Minibinder variants against bacterial ribosomal protein uL18

Target, large ribosomal subunit protein uL18: MFKKVDRKASRQKKQMSIRNKISGTPERPRLSVFRSNTNIFAQLIDDVNGVTLVSASTIDKALKGSIANGGNIEAAKAVGKAIAERAKEKGIDAIVFDRSGYKYTGRVAALADAAREAGLSF

Starting binder, 65 residues: GEAEEEQFIEAMLEYLRRSRPEEGKRSFLAMARYFTDDPRRVRELYREYLRLALERGLIGPEEDQ

Co-folded model of the target and the binder:
Amino acid sequence: MFKKVDRKASRQKKQMSIRNKISGTPERPRLSVFRSNTNIFAQLIDDVNGVTLVSASTIDKALKGSIANGGNIEAAKAVGKAIAERAKEKGIDAIVFDRSGYKYTGRVAALADAAREAGLSF
Amino acid sequence: GEAEEEQFIEAMLEYLRRSRPEEGKRSFLAMARYFTDDPRRVRELYREYLRLALERGLIGPEEDQ
């Protein structure tokens, strides 16, 4: 005869293991990145107030004239620089990076490295 | 141009699958502002985005909204 598992204790343990989600604040917003085959997009998100503070992408009006291909490393660097510059205009220097399930390689890494070079701390 | 607008909408539809439920609308509007100067065009693109999202089953019927 097997003993029935205590549902209350088991549920509490699983809830603790699920909670490791990245969250942004107004002082240290979440840098969220996503990419398509031909473009890359970045946002700084304040999860406390539920707003996007700034964004940048390879199809931004300000960037598209200087980017021939939105799907490469150079385009990702341009987006990383742009999001960092826009963050600094709003007085944001520190962020938490959310790679949104992407591996830290290629375009995602290039974007993050360019944002650091342009002055964001993370 | 028209091709960039289609690419923008398709990217935001992909993002909707990956995002937290409340992020899709805010992200769309925040990014659209850097894409085009024309607020009327932003509204048109947003309506098209919502229509496609519903058609593809990415959002539910929004009878209470």
């Amino acid at each position: 005869m097997f003993k029935k598992v205590d549902r209350k204790a088991s549920r509490q343990k699983k809830q603790m293991s699920i909670r490791n989600k990245i969250s942004g604040t107004p002082e240290r917003p979440r840098l969220s990145v996503f990419r398509s085959n031909t473009n890359i997009f970045a946002q700084l998100i304040d999860d406390v107030n539920g707003v996007t503070l700034v964004s940048a992408s390879t199809i931004d009006k300000a960037l598209k004239g200087s980017i021939a291909n939105g799907g490469n490393i150079e385009a990702a660097k341009a987006v990383g620089k742009a999001i960092a510059e826009r963050a600094k205009e709003k007085g944001i220097d520190a962020i938490v990076f959310d790679r949104s399930g992407y591996k830290y390689t290629g375009r995602v890494a290039a974007l993050a490295d360019a944002a650091r070079e342009a002055g964001l701390s993370f | 141009g028209e091709a960039e607008e289609e690419q923008f909408i398709e990217a935001m539809l992909e993002y909707l699958r990956r995002s937290r439920p409340e992020e899709g609308k805010r992200s769309f509007l925040a990014m659209a502002r850097y894409f085009t100067d024309d607020p009327r065009r932003v509204r048109e693109l947003y309506r098209e985005y919502l229509r496609l999202a519903l058609e593809r089953g990415l959002i539910g019927p929004e009878e209470d909204q």

The site centres on the target's β-sheet, where Phe34 and Phe41 lie beside the polar Gln43, Thr52 and Ser55. Target loops contribute Ser36, Asn39, Ile59 and Tyr102, and the site's charged residues include Arg30, Asp47, Lys61 and Lys64. The binder meets this surface mainly through helix 1, which includes positions 4 to 18, and helix 2, which includes positions 23 to 35.

All structures and binding effects described here are computed, and none has been measured at the bench. Each step mutates the working design, meaning the best-ranked variant so far, and is compared with it.

Step 1. Ala11Asp raises predicted affinity and enters the working design. In helix 1, alanine only rests against target Phe41. Aspartate keeps that contact and hydrogen-bonds to target Ser36 and Asn39, so its short carboxylate probably suits the donors on this loop. The binder also shifts, bringing its Met12 onto target Phe41 and its Arg18 out of packing contact with target Tyr102.

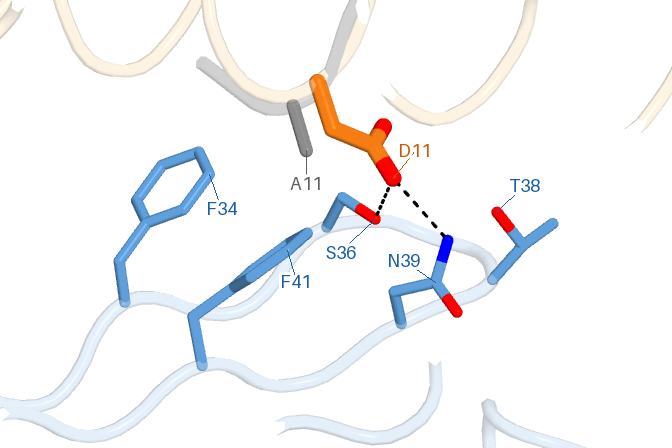
Ala11Asp near target Ser36, Asn39 and Phe41, with the old side chain in gray, the new one in orange and target residues in blue. In every panel, a dashed line is a polar contact in that particular model; the text follows the consensus of the predictions, so the two can differ.

Step 2. Phe35Met ranks better and is carried forward. At the end of helix 2, either side chain lies against target Ile59, so the contacts do not explain the gain. Flexible methionine may simply fit around the branched isoleucine more comfortably than a rigid ring.

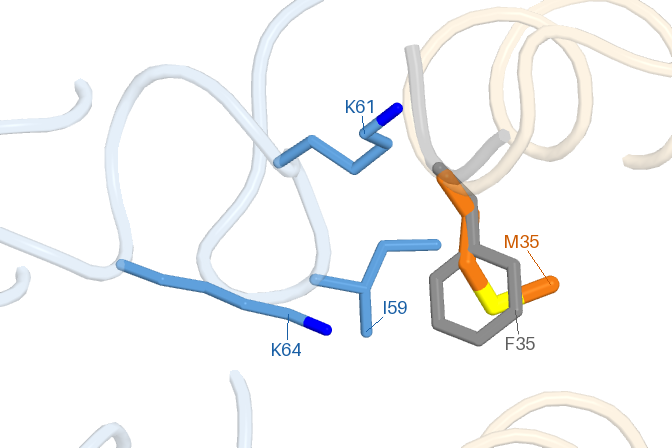
Phe35Met with target Ile59, Lys61 and Lys64.

Step 3. With Phe8Trp + Glu14Phe, predicted affinity falls. Binder Phe8 spans target Phe41 and Ile59, whereas tryptophan touches only Ile59; position 14 meets target Phe34 either way. The pose shifts, breaking the salt bridges from binder Glu4 and Glu23 to target Lys64 and Arg30. The larger indole may fit poorly, but the effects of the two mutations cannot be separated.

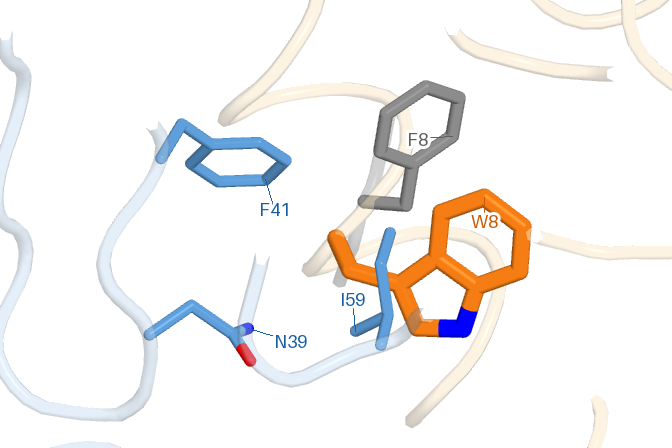
Phe8Trp beside target Asn39, Phe41 and Ile59.

Step 4. Glu14His + Met31Asp is computed to be strongly unfavorable. Binder Met31, in helix 2, covers target Phe41, Gln43 and Ser55, while aspartate offers only a hydrogen bond to Ser55. Binder His14 hardly reaches target Phe34, which the glutamate contacts. Lost packing and a charge placed against the sheet are both plausible costs.

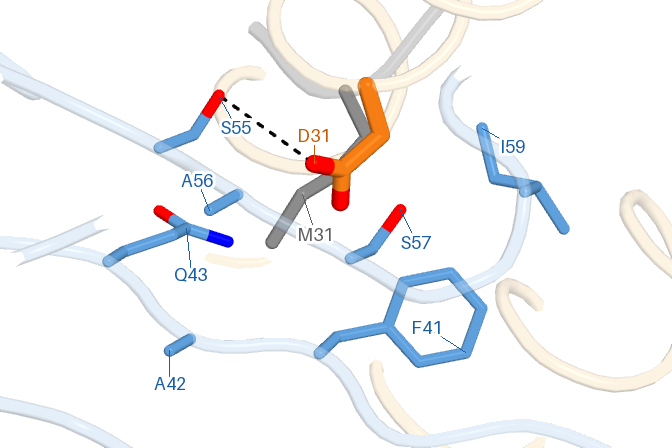
Met31Asp facing target Phe41, Gln43, Ser55 and their neighbours.

Step 5. Ala30His leaves predicted affinity about the same, and the working design keeps alanine. This helix 2 residue touches target Thr52 and hydrogen-bonds through its backbone to target Ser55. Histidine also bonds to Ser55 and extends the packing to target Val54 and Ser55. The added contact may only repay the cost of removing water from a polar ring.

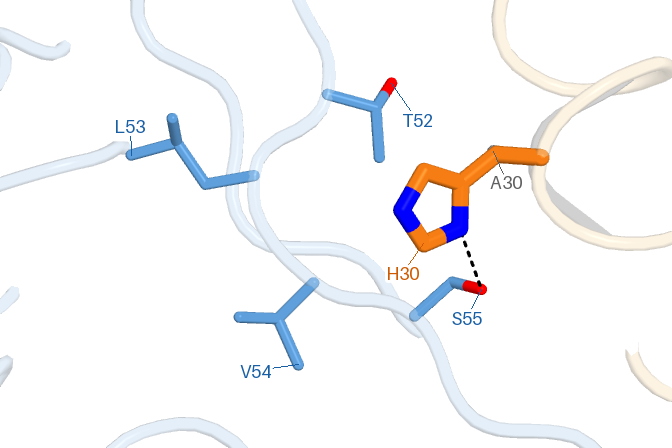
Ala30His alongside target Thr52, Leu53, Val54 and Ser55.

Step 6. Under Met35His + Asp37Leu, the modelled interface deteriorates sharply. Histidine still meets target Ile59, but is a more polar partner for it than methionine. In the binder loop after helix 2, leucine gives up the salt bridge from Asp37 to target Lys61 and finds no lasting contact. Either change could be responsible, and new contacts elsewhere, such as binder Arg20 pairing with target Asp47, do not compensate.

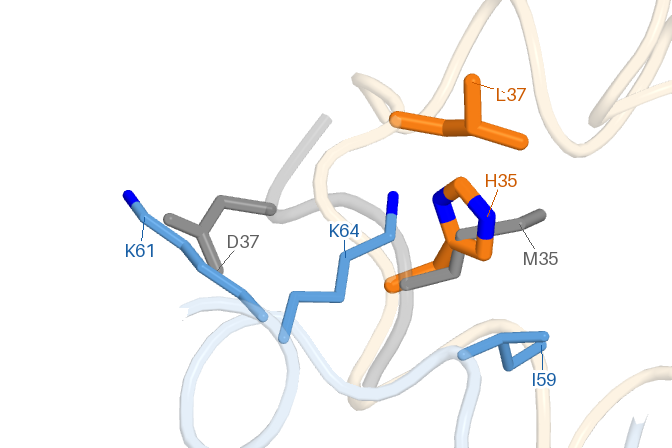
Met35His + Asp37Leu with target Ile59, Lys61 and Lys64.

Step 7. Phe8Met + Tyr15Ala ranks worse. Methionine at binder position 8 retains target Ile59 but loses target Phe41. Alanine at position 15 still touches target Phe34, though it has much less surface to offer than tyrosine. Removing these rings from helix 1 probably leaves the target's aromatic patch less well covered.

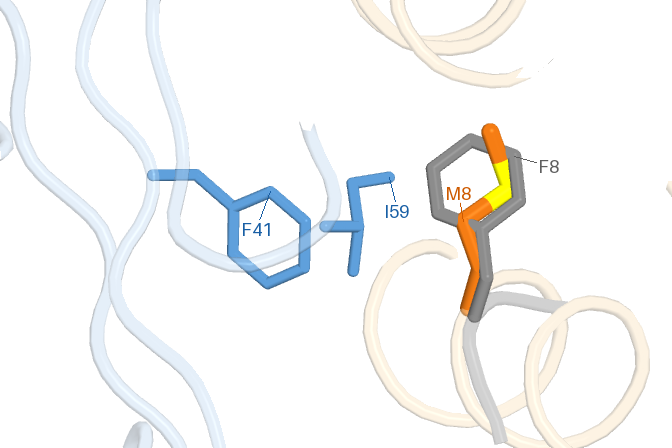
Phe8Met next to target Phe41 and Ile59.

Step 8. Ser19Val + Met31Phe increases predicted affinity, and both mutations join the working design. Binder loop position 19 has no consistent target contact before or after. Phe31 keeps methionine's contacts with target Phe41, Gln43 and Ser55 and adds Ser57. Nearby, binder Tyr34 gains hydrogen bonding to target Ser55 but loses its backbone bond to target Lys61. A broad ring lying on the sheet is the likelier source of the gain, although it is not tested alone.

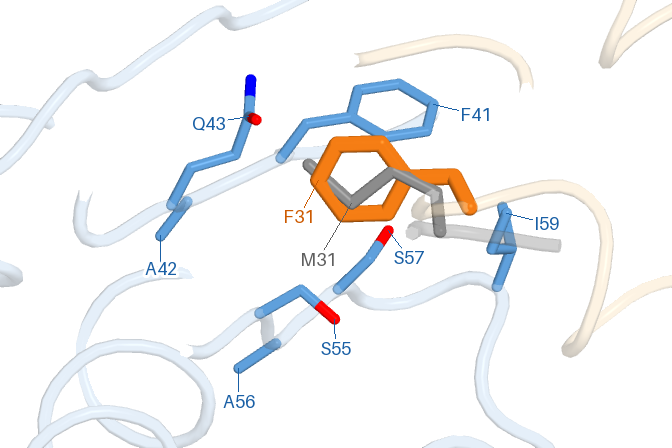
Met31Phe over target Phe41, Gln43, Ser55 and Ser57.

Step 9. Asp11Asn + Arg18Gly ranks far worse. In the working design, Asp11 bonds to target Ser36 and Asn39, and Arg18 lies against target Phe34 and Tyr102. The variant cannot be placed reliably on the target, so its contacts are unknown. Asparagine removes a charge, while glycine removes a side chain and tends to destabilize helices; any of these might contribute.

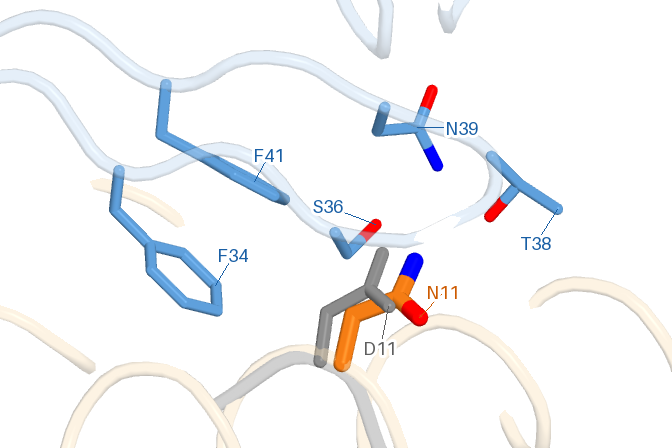
Asp11Asn, with the variant superimposed on the earlier design's pose, near target Ser36, Asn39 and Phe41.

Step 10. For Asp11His + Met35Thr, predicted affinity decreases steeply. Again, no trustworthy pose emerges to explain the result. Histidine may be too bulky for aspartate's place by target Ser36 and Asn39, and the short, β-branched threonine may cover target Ile59 less well than methionine.

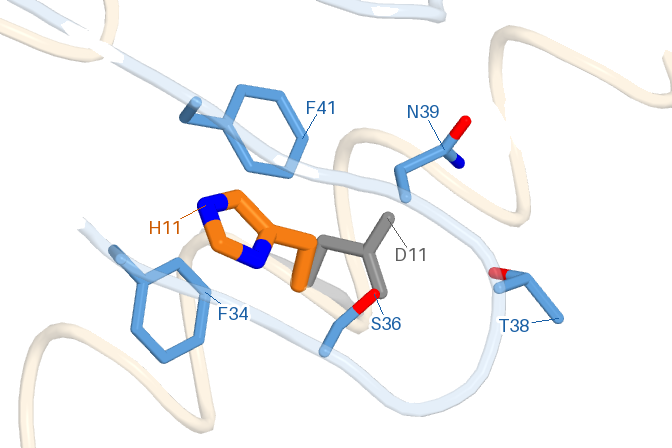
Asp11His, overlaid on the earlier design's pose, with target Phe34, Ser36, Asn39 and Phe41.

Step 11. With Tyr34Gly + Asp64Ala, the modelled interface improves, and the pair is kept. Glycine gives up tyrosine's hydrogen bonds to target Ser55 and Arg86 and its packing against target Ile59 and Asp60, but restores the backbone bond to target Lys61. Binder Tyr15 and Arg18 also gain hydrogen bonds to target Gln43 and Tyr102, respectively. Removing the ring may let the binder settle better. Binder position 64 makes no stable contact in either form, but an effect of its lost charge cannot be excluded.

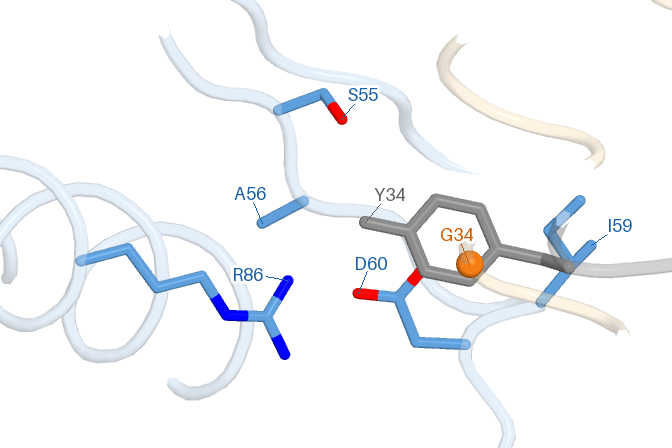
Tyr34Gly among target Ser55, Ile59, Asp60 and Arg86.

Step 12. Glu4Trp is computed to be roughly neutral and is not adopted. Near the start of helix 1, glutamate forms a salt bridge with target Lys64, which tryptophan only grazes. That ion pair appears to contribute little, as is common for salt bridges exposed to water.

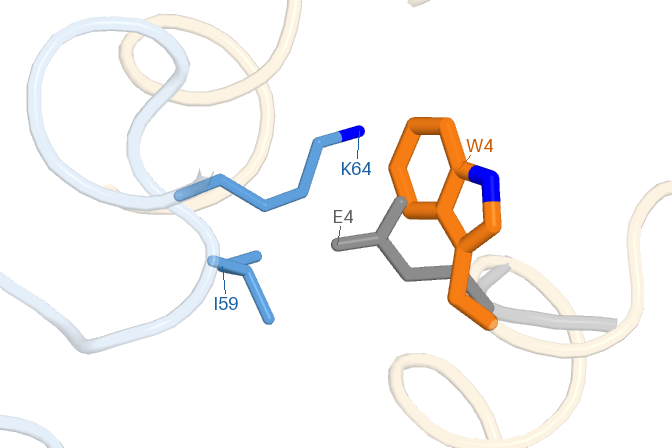
Glu4Trp near target Ile59 and Lys64.

Step 13. Ser27His lowers predicted affinity. Histidine keeps serine's hydrogen bond to target Gln43 and adds packing against it, but binder Glu23, one turn earlier in helix 2, loses its salt bridge to target Arg30. The larger side chain may crowd this stretch of helix out of its preferred position.

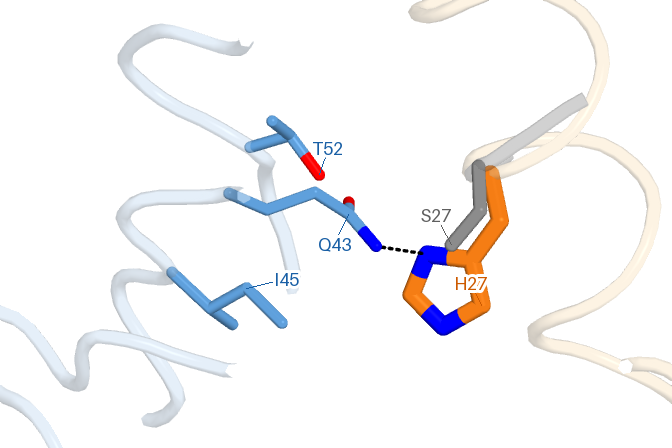
Ser27His opposite target Gln43, Ile45 and Thr52.

Step 14. Asp11Leu + Ala30Leu is computed to be highly unfavorable. Binder Leu11 touches target Phe34, Ser36 and Phe41, but its side chain cannot hydrogen-bond to Ser36 or Asn39. Binder Leu30 reaches beyond target Thr52 to Gln43 and Ser55, while binder Met12 loses target Phe41. Covering polar groups without giving them bonding partners probably costs more than the new packing returns.

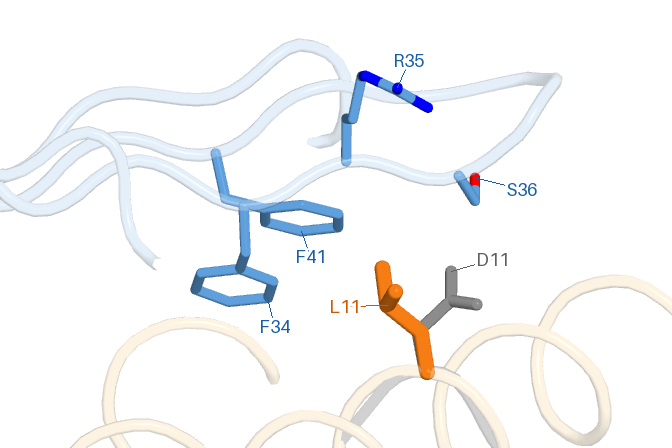
Asp11Leu, with the old binder superimposed on the new pose, beside target Phe34, Arg35, Ser36 and Phe41.

Step 15. Phe8His makes predicted affinity fall sharply. Like tryptophan and methionine at this binder position, histidine holds on to target Ile59 and loses target Phe41. Here the mutation stands alone, supporting the inference that phenylalanine has the shape and nonpolar surface to bridge these residues.

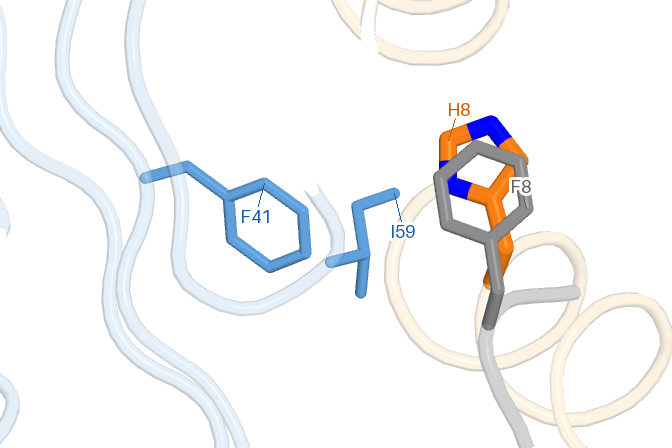
Phe8His with target Phe41 and Ile59.

Step 16. Ala30His + Asp37Glu ranks about level with the working design, which stays as it is. Binder position 30 touches target Thr52 in both forms, while Glu37 fails to keep aspartate's salt bridge to target Lys61. That bridge therefore looks dispensable, which hints that Met35His is the costlier mutation in step 6, without proving it.

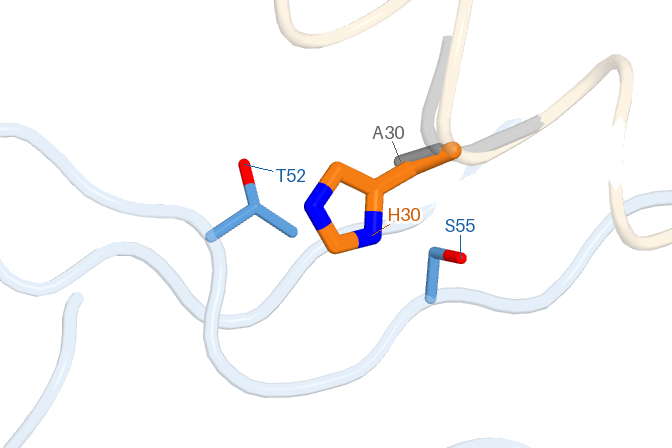
Ala30His beside target Thr52 and Ser55.

Step 17. With Asp11His alone, the modelled interface deteriorates markedly. Histidine still hydrogen-bonds to target Ser36 but merely presses against target Asn39, and binder Met12 comes away from target Phe41. Polarity alone seems insufficient here, and aspartate's size, charge and bond to Asn39 may all matter.

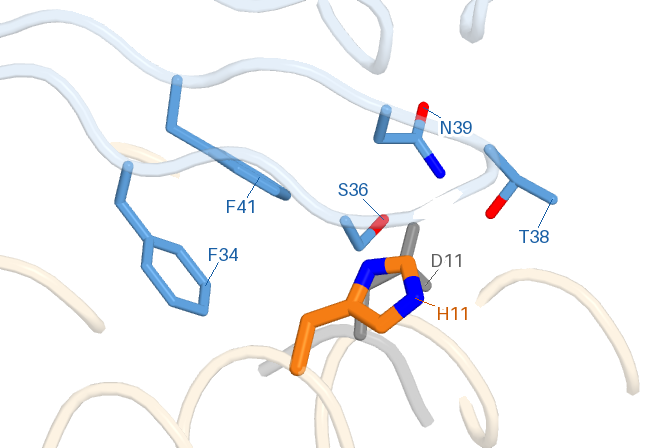
Asp11His among target Ser36, Thr38, Asn39 and Phe41.

Step 18. Arg26Val + Phe31Asn brings a large decrease in predicted affinity. Valine contacts target Val51 and Thr52 but lacks arginine's hydrogen bond to the backbone of target Gly50. Of the target residues under binder Phe31, asparagine keeps only Phe41, losing Ala42, Gln43, Ser55 and Ser57. As in step 4, a small polar residue at position 31 seems a poor cover for the sheet, though both steps include another mutation.

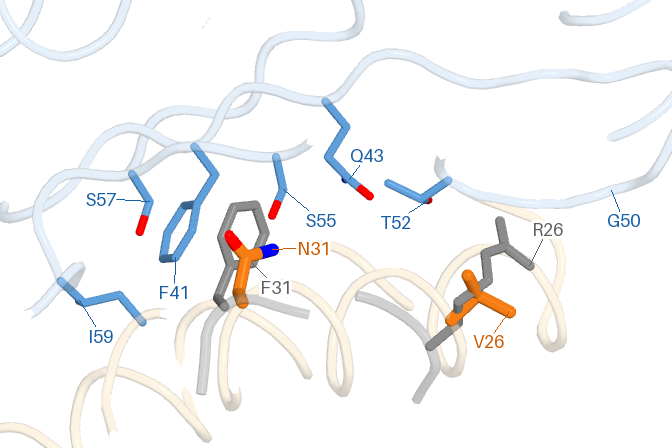
Arg26Val + Phe31Asn with target Phe41, Gln43, Gly50, Thr52 and Ser55.

Step 19. Asp11Ser + Arg26Ala ranks much worse. Serine touches target Phe41 without bonding to Ser36 or Asn39, perhaps because it is too short. Alanine loses arginine's hold on target Gly50 and Val51 and only brushes Thr52. Both helices lose polar anchoring, and the share of each in the result is unknown.

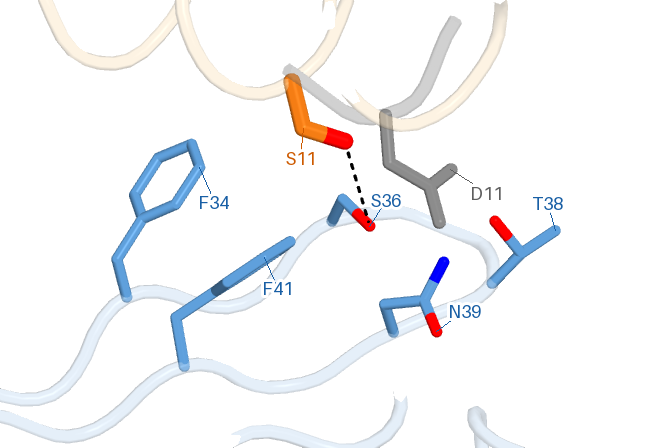
Asp11Ser near target Ser36, Asn39 and Phe41.

The best design overall is the working design from step 11, which carries Ala11Asp + Ser19Val + Met31Phe + Tyr34Gly + Phe35Met + Asp64Ala. It ranks far better than the start, and its interface is predicted with confidence.

Final binder: GEAEEEQFIEDMLEYLRRVRPEEGKRSFLAFARGMTDDPRRVRELYREYLRLALERGLIGPEEAQ

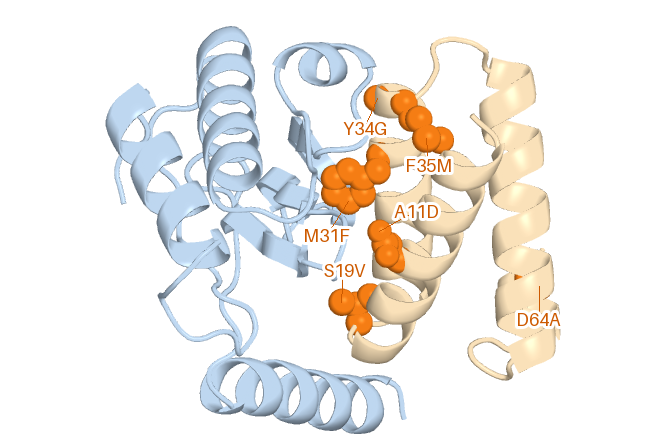
The final complex, with the target in pale blue, the binder in pale orange and side chains that differ from the start as orange spheres.

The predictions favor a binder that covers target Phe41 and Ile59 with well-fitted nonpolar side chains: phenylalanine at binder positions 8 and 31, and methionine at 35. Beside this core, they favor aspartate at position 11, bonded to target Ser36 and Asn39. Single mutations support the choices at 8, 11 and 35, as well as a small serine at 27 facing target Gln43. The evidence for binder Phe31 comes only from paired mutations. So does that for Gly34 against the backbone of target Lys61, for binder Tyr15 and Arg18 over target Phe34, and for binder Arg26 at the backbone of target Gly50.

In the binder, the predictions argue against histidine at 8, 11 or 27 and, less directly, against other replacements of Phe8 or Asp11 and polar residues at 31 or 35. Positions 4, 30 and 37 appear to tolerate some change. Extra contact alone does not raise predicted affinity for this target, which seems to want nonpolar cover for its nonpolar patch and compact hydrogen-bonding partners for Ser36, Asn39 and Gln43.